Replacements in a minibinder against an Exiguobacterium DUF2750 protein

The target was a DUF2750 domain-containing protein from Exiguobacterium.

Target sequence: MFGLSAETDNGWAYAPSIIETTDVLLFFSTPEGALACKAEEWEDYHLIELPLDLFVAGWLPNMADDGLLCGLDWSSDLKGMEYDPETVLETIEEAN

Starting minibinder sequence: HRYNRRHYVIIVYDGDRVRLIINANITELDDGDYFVLFIVYEVDEEIKRYRLREVFDYIARSEEEAYEKLEEVAREYNGKIRER

A model of the two together, with the target as the first chain:
Amino acid sequence: MFGLSAETDNGWAYAPSIIETTDVLLFFSTPEGALACKAEEWEDYHLIELPLDLFVAGWLPNMADDGLLCGLDWSSDLKGMEYDPETVLETIEEAN
Amino acid sequence: HRYNRRHYVIIVYDGDRVRLIINANITELDDGDYFVLFIVYEVDEEIKRYRLREVFDYIARSEEEAYEKLEEVAREYNGKIRER
Repeated sequence: MFGLSAETDNGWAYAPSIIETTDVLLFFSTPEGALACKAEEWEDYHLIELPLDLFVAGWLPNMADDGLLCGLDWSSDLKGMEYDPETVLETIEEAN
Repeated sequence: HRYNRRHYVIIVYDGDRVRLIINANITELDDGDYFVLFIVYEVDEEIKRYRLREVFDYIARSEEEAYEKLEEVAREYNGKIRER
């Protein structure tokens, strides 16, 4: 998995949810998809690879505990589906 | 696979009010490393809600290093650590 992170703040890119009163953390299956979103407020963010192990073991469970949503492969205009981290976790575990 | 996770919170005050709440989650990985995820919320007293401010992680080579990172983050924000 890939994403954008602020170098100075070590902060992962996120956007407000359009369907819930929470935020959506953004993740990408390709580096090209992540870099396509590197504009405006995220211009100074850098590409970072997130190992699938850390995504499954660390990120998704902790996001679920906090009620954060998962945005997968959003388009460069920052549009895409918002997923429950538990659903993403189940999908990944079933594929393996 | 089930992972052992420990939950801490760093509470950052501005005078008597809470300014930030940082959830710090330590996960023991299969290879013996420790994954730490920090989720920083700003407390908005006017609407009585938390607003997400930052999410970042750290990979520690030992449990001791994970706790040292937790203390370092608490120090950077001038916060107090509590077990959740």

All structures and effects on binding described here were a prediction model's presumably reasonable guesses, not measurements.

The first mutant carried L52W, in strand 4 of the binder. L52 had rested against the target's Y14 and D23 and made a backbone hydrogen bond to Y14. The predicted affinity of the L52W mutant, set against the starting design, came out far behind. It could not be placed on the target reliably, perhaps because the indole was too bulky for the space that leucine had filled. The starting design remained the template, the best design so far and the basis for the next mutant.

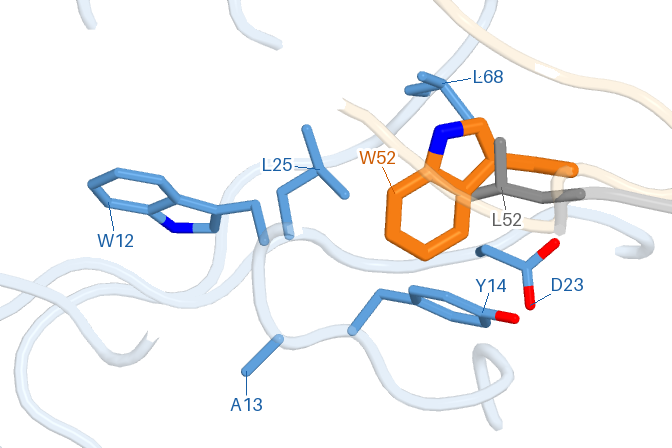
L52W laid onto the template's pose, with the old side chain gray, the new one orange and target residues, including Y14, D23 and L25, blue. Only one of the repeated predictions is pictured each time, with dashes for its possible hydrogen bonds; only those that persist from model to model count as bonds in the text.

K48G and R53K came together in strand 4. K48 had no lasting contact with the target, while R53 made a backbone hydrogen bond to the target's Y14. This mutant was predicted to bind the target better. K53 kept the bond, which needed no particular side chain, and G48 stayed out of contact. The contacts did not explain the gain, and neither replacement could be credited alone. Both were carried into the template.

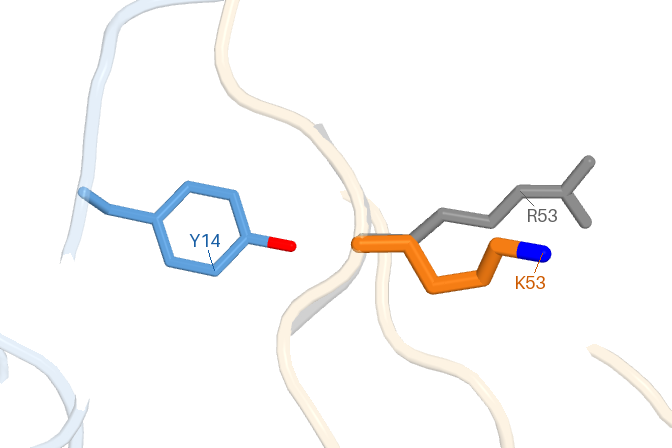
R53K beside the target's Y14.

The next mutant combined L37K in strand 3 with L52H. L37 had lain against the target's helical residues W59 and N62, and L52 against its Y14 and D23. The mutant showed greatly reduced binding in the prediction, and no dependable complex emerged. Placing charged or polar groups where leucines had packed was probably costly, though their shares could not be separated. The template was kept.

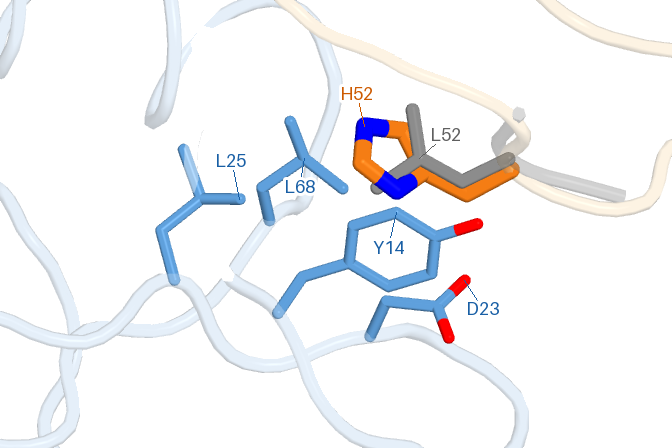
L52H laid onto the template's pose, near the target's Y14, D23, L25 and L68.

L52I exchanged the leucine on the target's Y14 and D23 for its isomer. With this replacement, the binder ended up with far worse predicted binding. Its position on the target was uncertain, and the mutant was dropped. Isoleucine matches leucine in size but branches closer to the backbone, which suggested that this site was sensitive to shape as well as hydrophobicity.

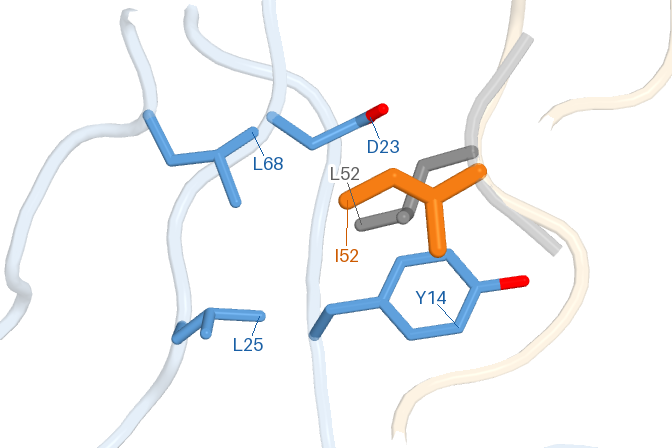
L52I with the target's Y14, D23, L25 and L68.

E54K reversed a charge in strand 4. The binder's E54 had only grazed the target's G11 and Y14, and in the starting design it lay near the target's acidic loop residue D9. The computed affinity of the E54K mutant came out far ahead of the template's. K54 settled against D9 and G11 and formed a salt bridge with D9, while the binder's L29 gained a contact with the target's L54. Turning a repulsion into an attraction was the likely reason, and this mutant became the template.

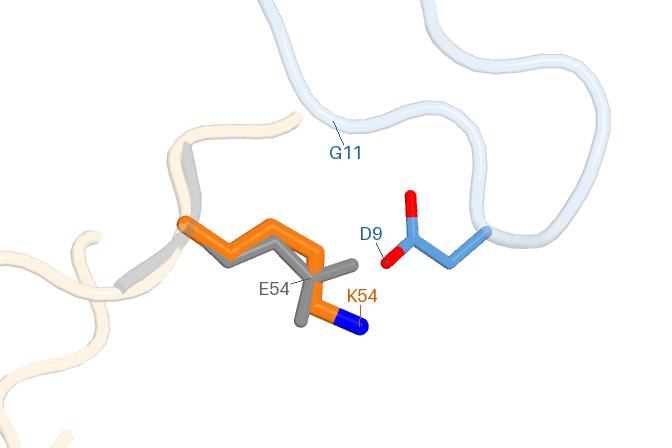
E54K with the target's D9 and G11.

H1S, at the binder's N terminus, was paired with D57P in strand 4. H1 had no regular partner on the target, whereas D57 touched the target's W59 and hydrogen-bonded to it. The mutant was predicted to bind the target better. S1 remained free, and P57 lay against W59 without the hydrogen bond. A proline ring can pack well on tryptophan and also stiffens the backbone, which may have helped, but D57P was not tested alone. Both replacements joined the template.

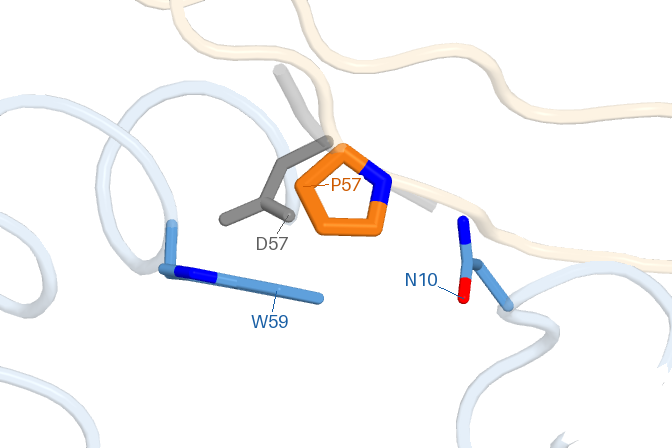
D57P with the target's N10 and W59.

N4P and D16G changed two binder loop residues, neither in steady contact with the target. The mutant showed essentially unchanged binding in the model. The new residues made no contacts either. Elsewhere, the binder's R5 lost a hydrogen bond to the target's N62, and its V55 lost contact with the target's W59, so those particular interactions seemed dispensable. The template stayed as it was.

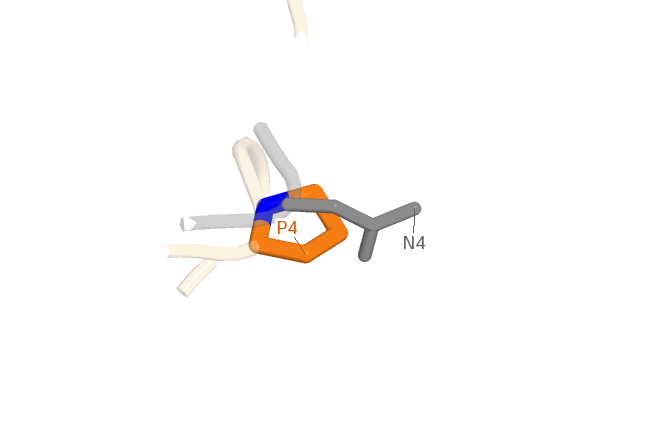
N4P, with no target residue near enough to be drawn.

L37N and Y41I both fell in strand 3. L37 had touched the target's W59 and N62, and Y41 had leaned on the target's D66 and hydrogen-bonded to it. With this pair, the binder ended up binding far worse in the prediction. N37 still reached W59 and N62, but I41 made no lasting contact, and a new hydrogen bond from the binder's N25 to D66 did not compensate. A polar amide against tryptophan, the loss of the tyrosine's hold on D66, or both could have been responsible. Neither replacement was kept.

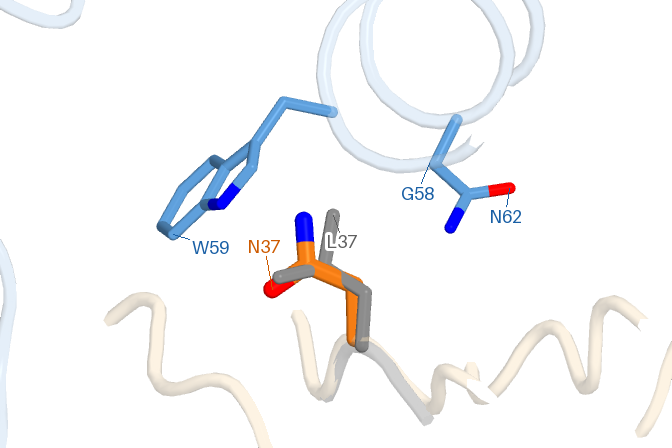
L37N with the target's G58, W59 and N62.

Y41R changed only the tyrosine that touched and hydrogen-bonded to the target's D66. The predicted affinity of the Y41R mutant, set against the template, came out even. R41 formed a salt bridge with D66, which plausibly stood in for the tyrosine's interactions. The target's N62 also traded its contacts with the binder's R5 and N25 for a hydrogen bond from T27. The template retained Y41.

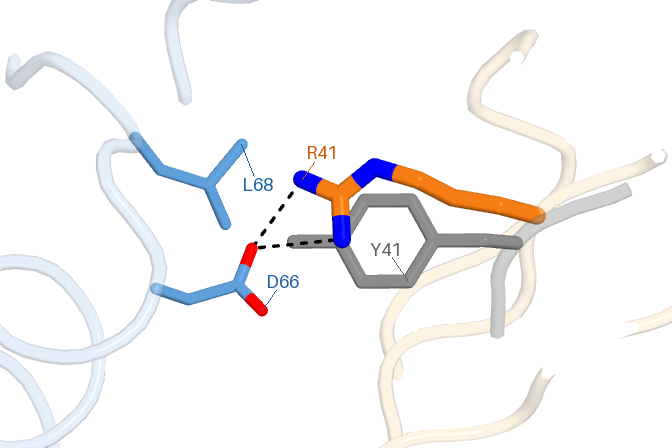
Y41R with the target's D66 and L68.

F35L in strand 3 came with V55I in strand 4. F35 had covered the target's L54, G58 and W59, while V55 touched the target's L25 and W59 and paired backbone to backbone with its W12. The mutant was predicted to bind the target worse. I55 preserved the valine's contacts, but L35 reached only G58. Losing the broad aromatic face seemed the likelier cause, although crowding by the larger I55 could not be excluded. The mutant was set aside.

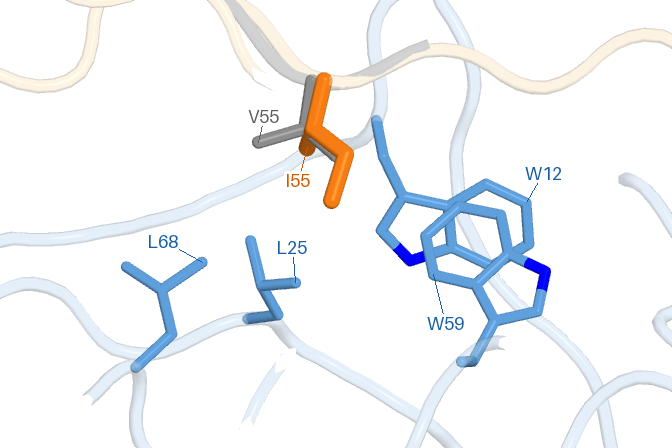
V55I with the target's W12, L25, W59 and L68.

K54H and V55F altered neighbours in strand 4. K54 had supplied the salt bridge to the target's D9, and V55 had met the target's W12, L25 and W59. The mutant showed sharply reduced predicted binding, with no trustworthy placement on the target. A mostly neutral histidine would be a weaker partner for D9, and phenylalanine may have been too large to allow the backbone pairing with W12. The template was unchanged.

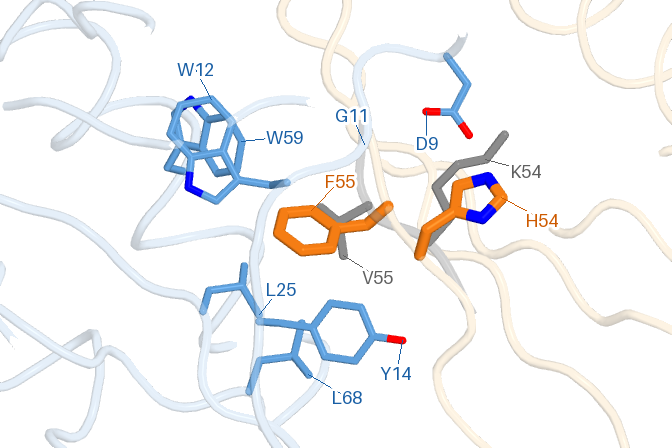
V55F and K54H among target residues including D9, W12, L25 and W59.

N23H in strand 2 was combined with F35Y. The binder's N23 had touched and hydrogen-bonded to the target's D66, and F35 had lain across the target's L54, G58 and W59. Here the binder ended up with far worse computed binding. It shifted on the target, neither new residue held a contact, and its L37 parted from the target's N62. Either the added hydroxyl or the bulkier histidine might have been hard to fit in the original arrangement. Both were discarded.

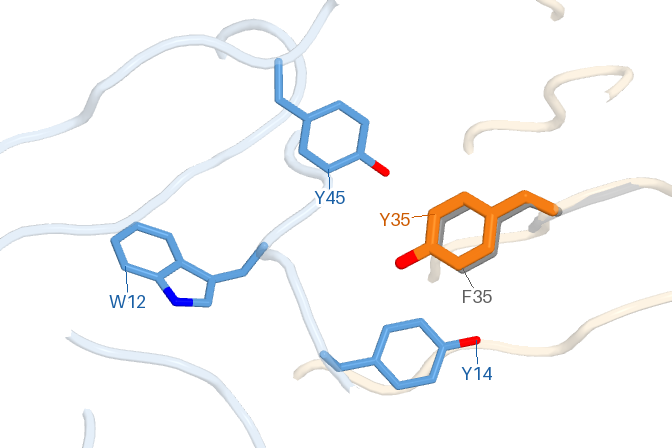
F35Y with the target's W12, Y14 and Y45, with the old binder laid onto the new pose.

R49E reversed the charge of a strand 4 residue that had only brushed the target's T21. The modelled affinity of the R49E mutant came out level with the template's. E49 found no steady partner, suggesting that this position was too peripheral for its charge to matter. The binder's R5 gained a hydrogen bond to the backbone of the target's P61, and its F35 lost touch with the target's L54. The replacement was not adopted.

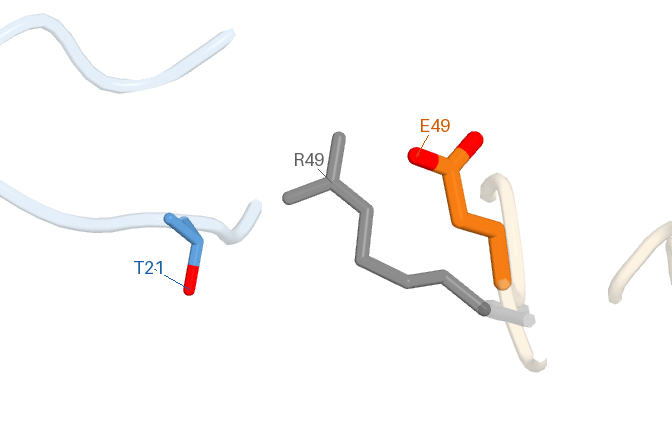
R49E near the target's T21.

R49E was then tried with K53R, which restored the starting arginine. R49 had skimmed the target's T21, and K53 had made the backbone hydrogen bond to the target's Y14. This mutant was predicted to bind about as well as the template. E49 again stayed out of contact and R53 kept the bond, so lysine and arginine appeared interchangeable in this background. The template kept R49 and K53.

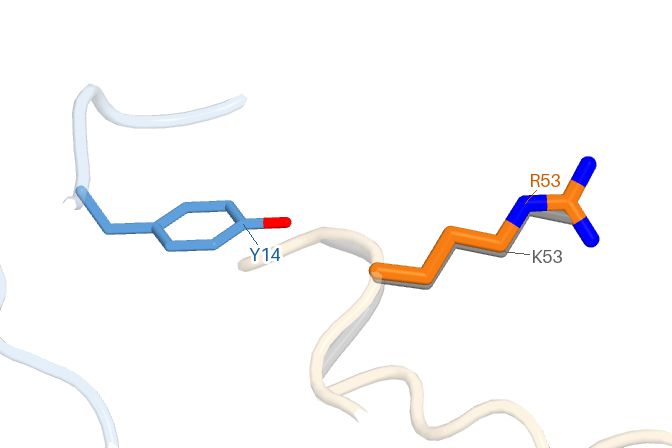
K53R beside the target's Y14.

Y3F, in a binder loop, was paired with T27Y in strand 2. Y3 had rested on the target's A57, and T27 had made only glancing contact with the target's A57 and N62. The mutant showed much weaker binding in the prediction. F3 still touched A57, and Y27 spread over the target's A57, P61 and N62. The binder's R5 lost its hydrogen bond to N62, but that had been harmless in other mutants, so the contacts did not explain the drop. The pair was not carried forward.

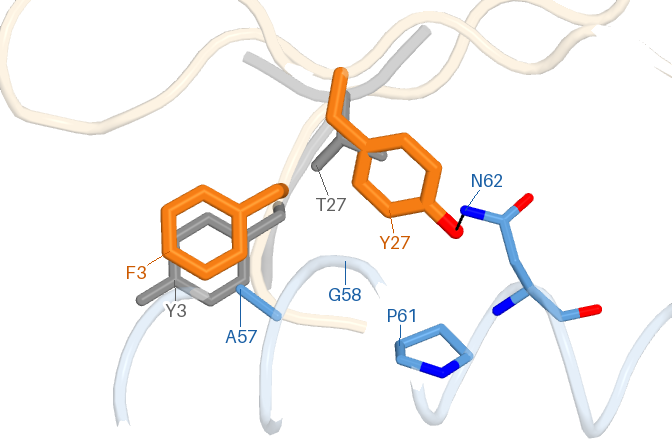
T27Y and Y3F with the target's A57, G58, P61 and N62.

F35V and L52Y replaced the ring lying on the target's L54, G58 and W59 and the leucine lying on its Y14 and D23. With these replacements, the binder ended up binding far worse in the model. No reliable complex was obtained. Valine was probably too short to cover the helix, and tyrosine may have been too bulky for the leucine's site, though neither effect was isolated. The template stood.

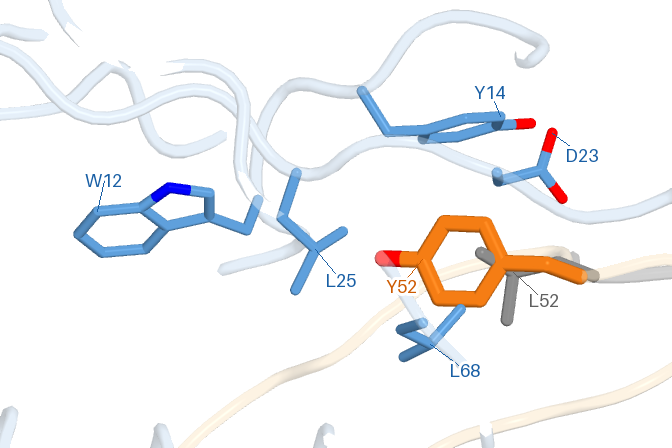
L52Y with the target's W12, Y14, D23, L25 and L68.

L52A cut the side chain that met the target's Y14 and D23 down to a methyl group. The predicted affinity of the L52A mutant came out far behind the template's. A52 made backbone hydrogen bonds to both residues and still touched D23, but no longer packed against Y14. New hydrogen bonds from the binder's N25 and T27 apparently could not make up for the lost nonpolar packing. L52 was retained.

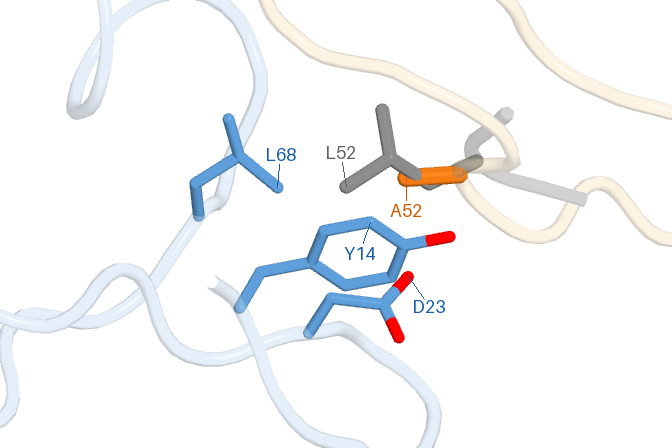
L52A with the target's Y14, D23 and L68.

L52V was combined with K53H. Both old residues had made backbone hydrogen bonds to the target's Y14, and L52 had also pressed against the target's Y14 and D23. The mutant was predicted to bind the target worse. V52 touched both target residues and made backbone hydrogen bonds to them, and H53 kept its bond to Y14. Valine may have filled the site less well than leucine, although H53 could also have contributed. Neither replacement was kept.

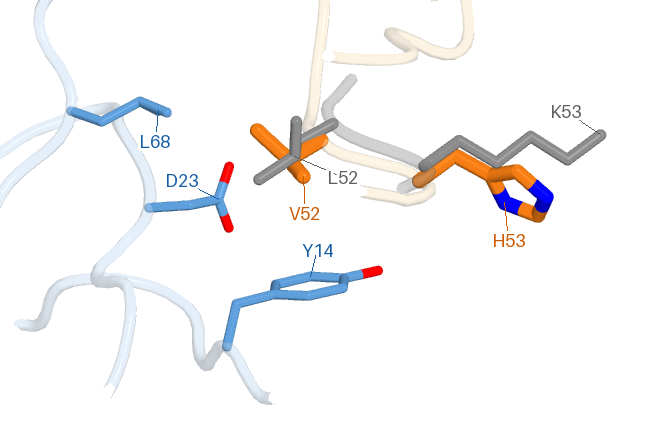
L52V and K53H with the target's Y14, D23 and L68.

The best design overall was the template carrying H1S, K48G, R53K, E54K and D57P. It had a confidently modelled interface and was predicted to bind far better than the starting design.

Final sequence: SRYNRRHYVIIVYDGDRVRLIINANITELDDGDYFVLFIVYEVDEEIGRYRLKKVFPYIARSEEEAYEKLEEVAREYNGKIRER

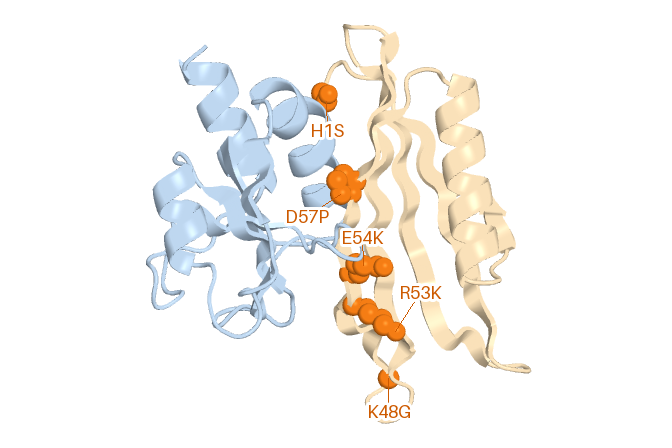
The whole final complex, with the target pale blue, the binder pale orange and the side chains that differ from the start as orange spheres.

Against this target, the predictions favored a binder whose strand 4 made backbone hydrogen bonds to the target's W12 and Y14 and offered a positive side chain, K54, to the target's D9. That charge reversal was the only gain traced to a single replacement. Binder position 52 called for leucine, since every mutant with a larger, smaller or differently branched residue there had weaker predicted binding. Around the target's W59, the predictions favored a nonpolar patch on the binder, made of an aromatic F35, an aliphatic L37 and a compact V55 and P57, although the evidence for each came from paired replacements. The target's D66 was best met by hydrogen-bond donors or a positive charge, with asparagine at binder position 23 and tyrosine or arginine at 41.

Binder positions 4, 16 and 49 tolerated the changes tried. The predictions argued against an acidic residue facing the target's D9 and against any of the tested departures from the binder's L52. With less certainty, they also disfavored polar residues at binder position 37, smaller side chains or tyrosine at 35, and added bulk at 23, 27 or 55.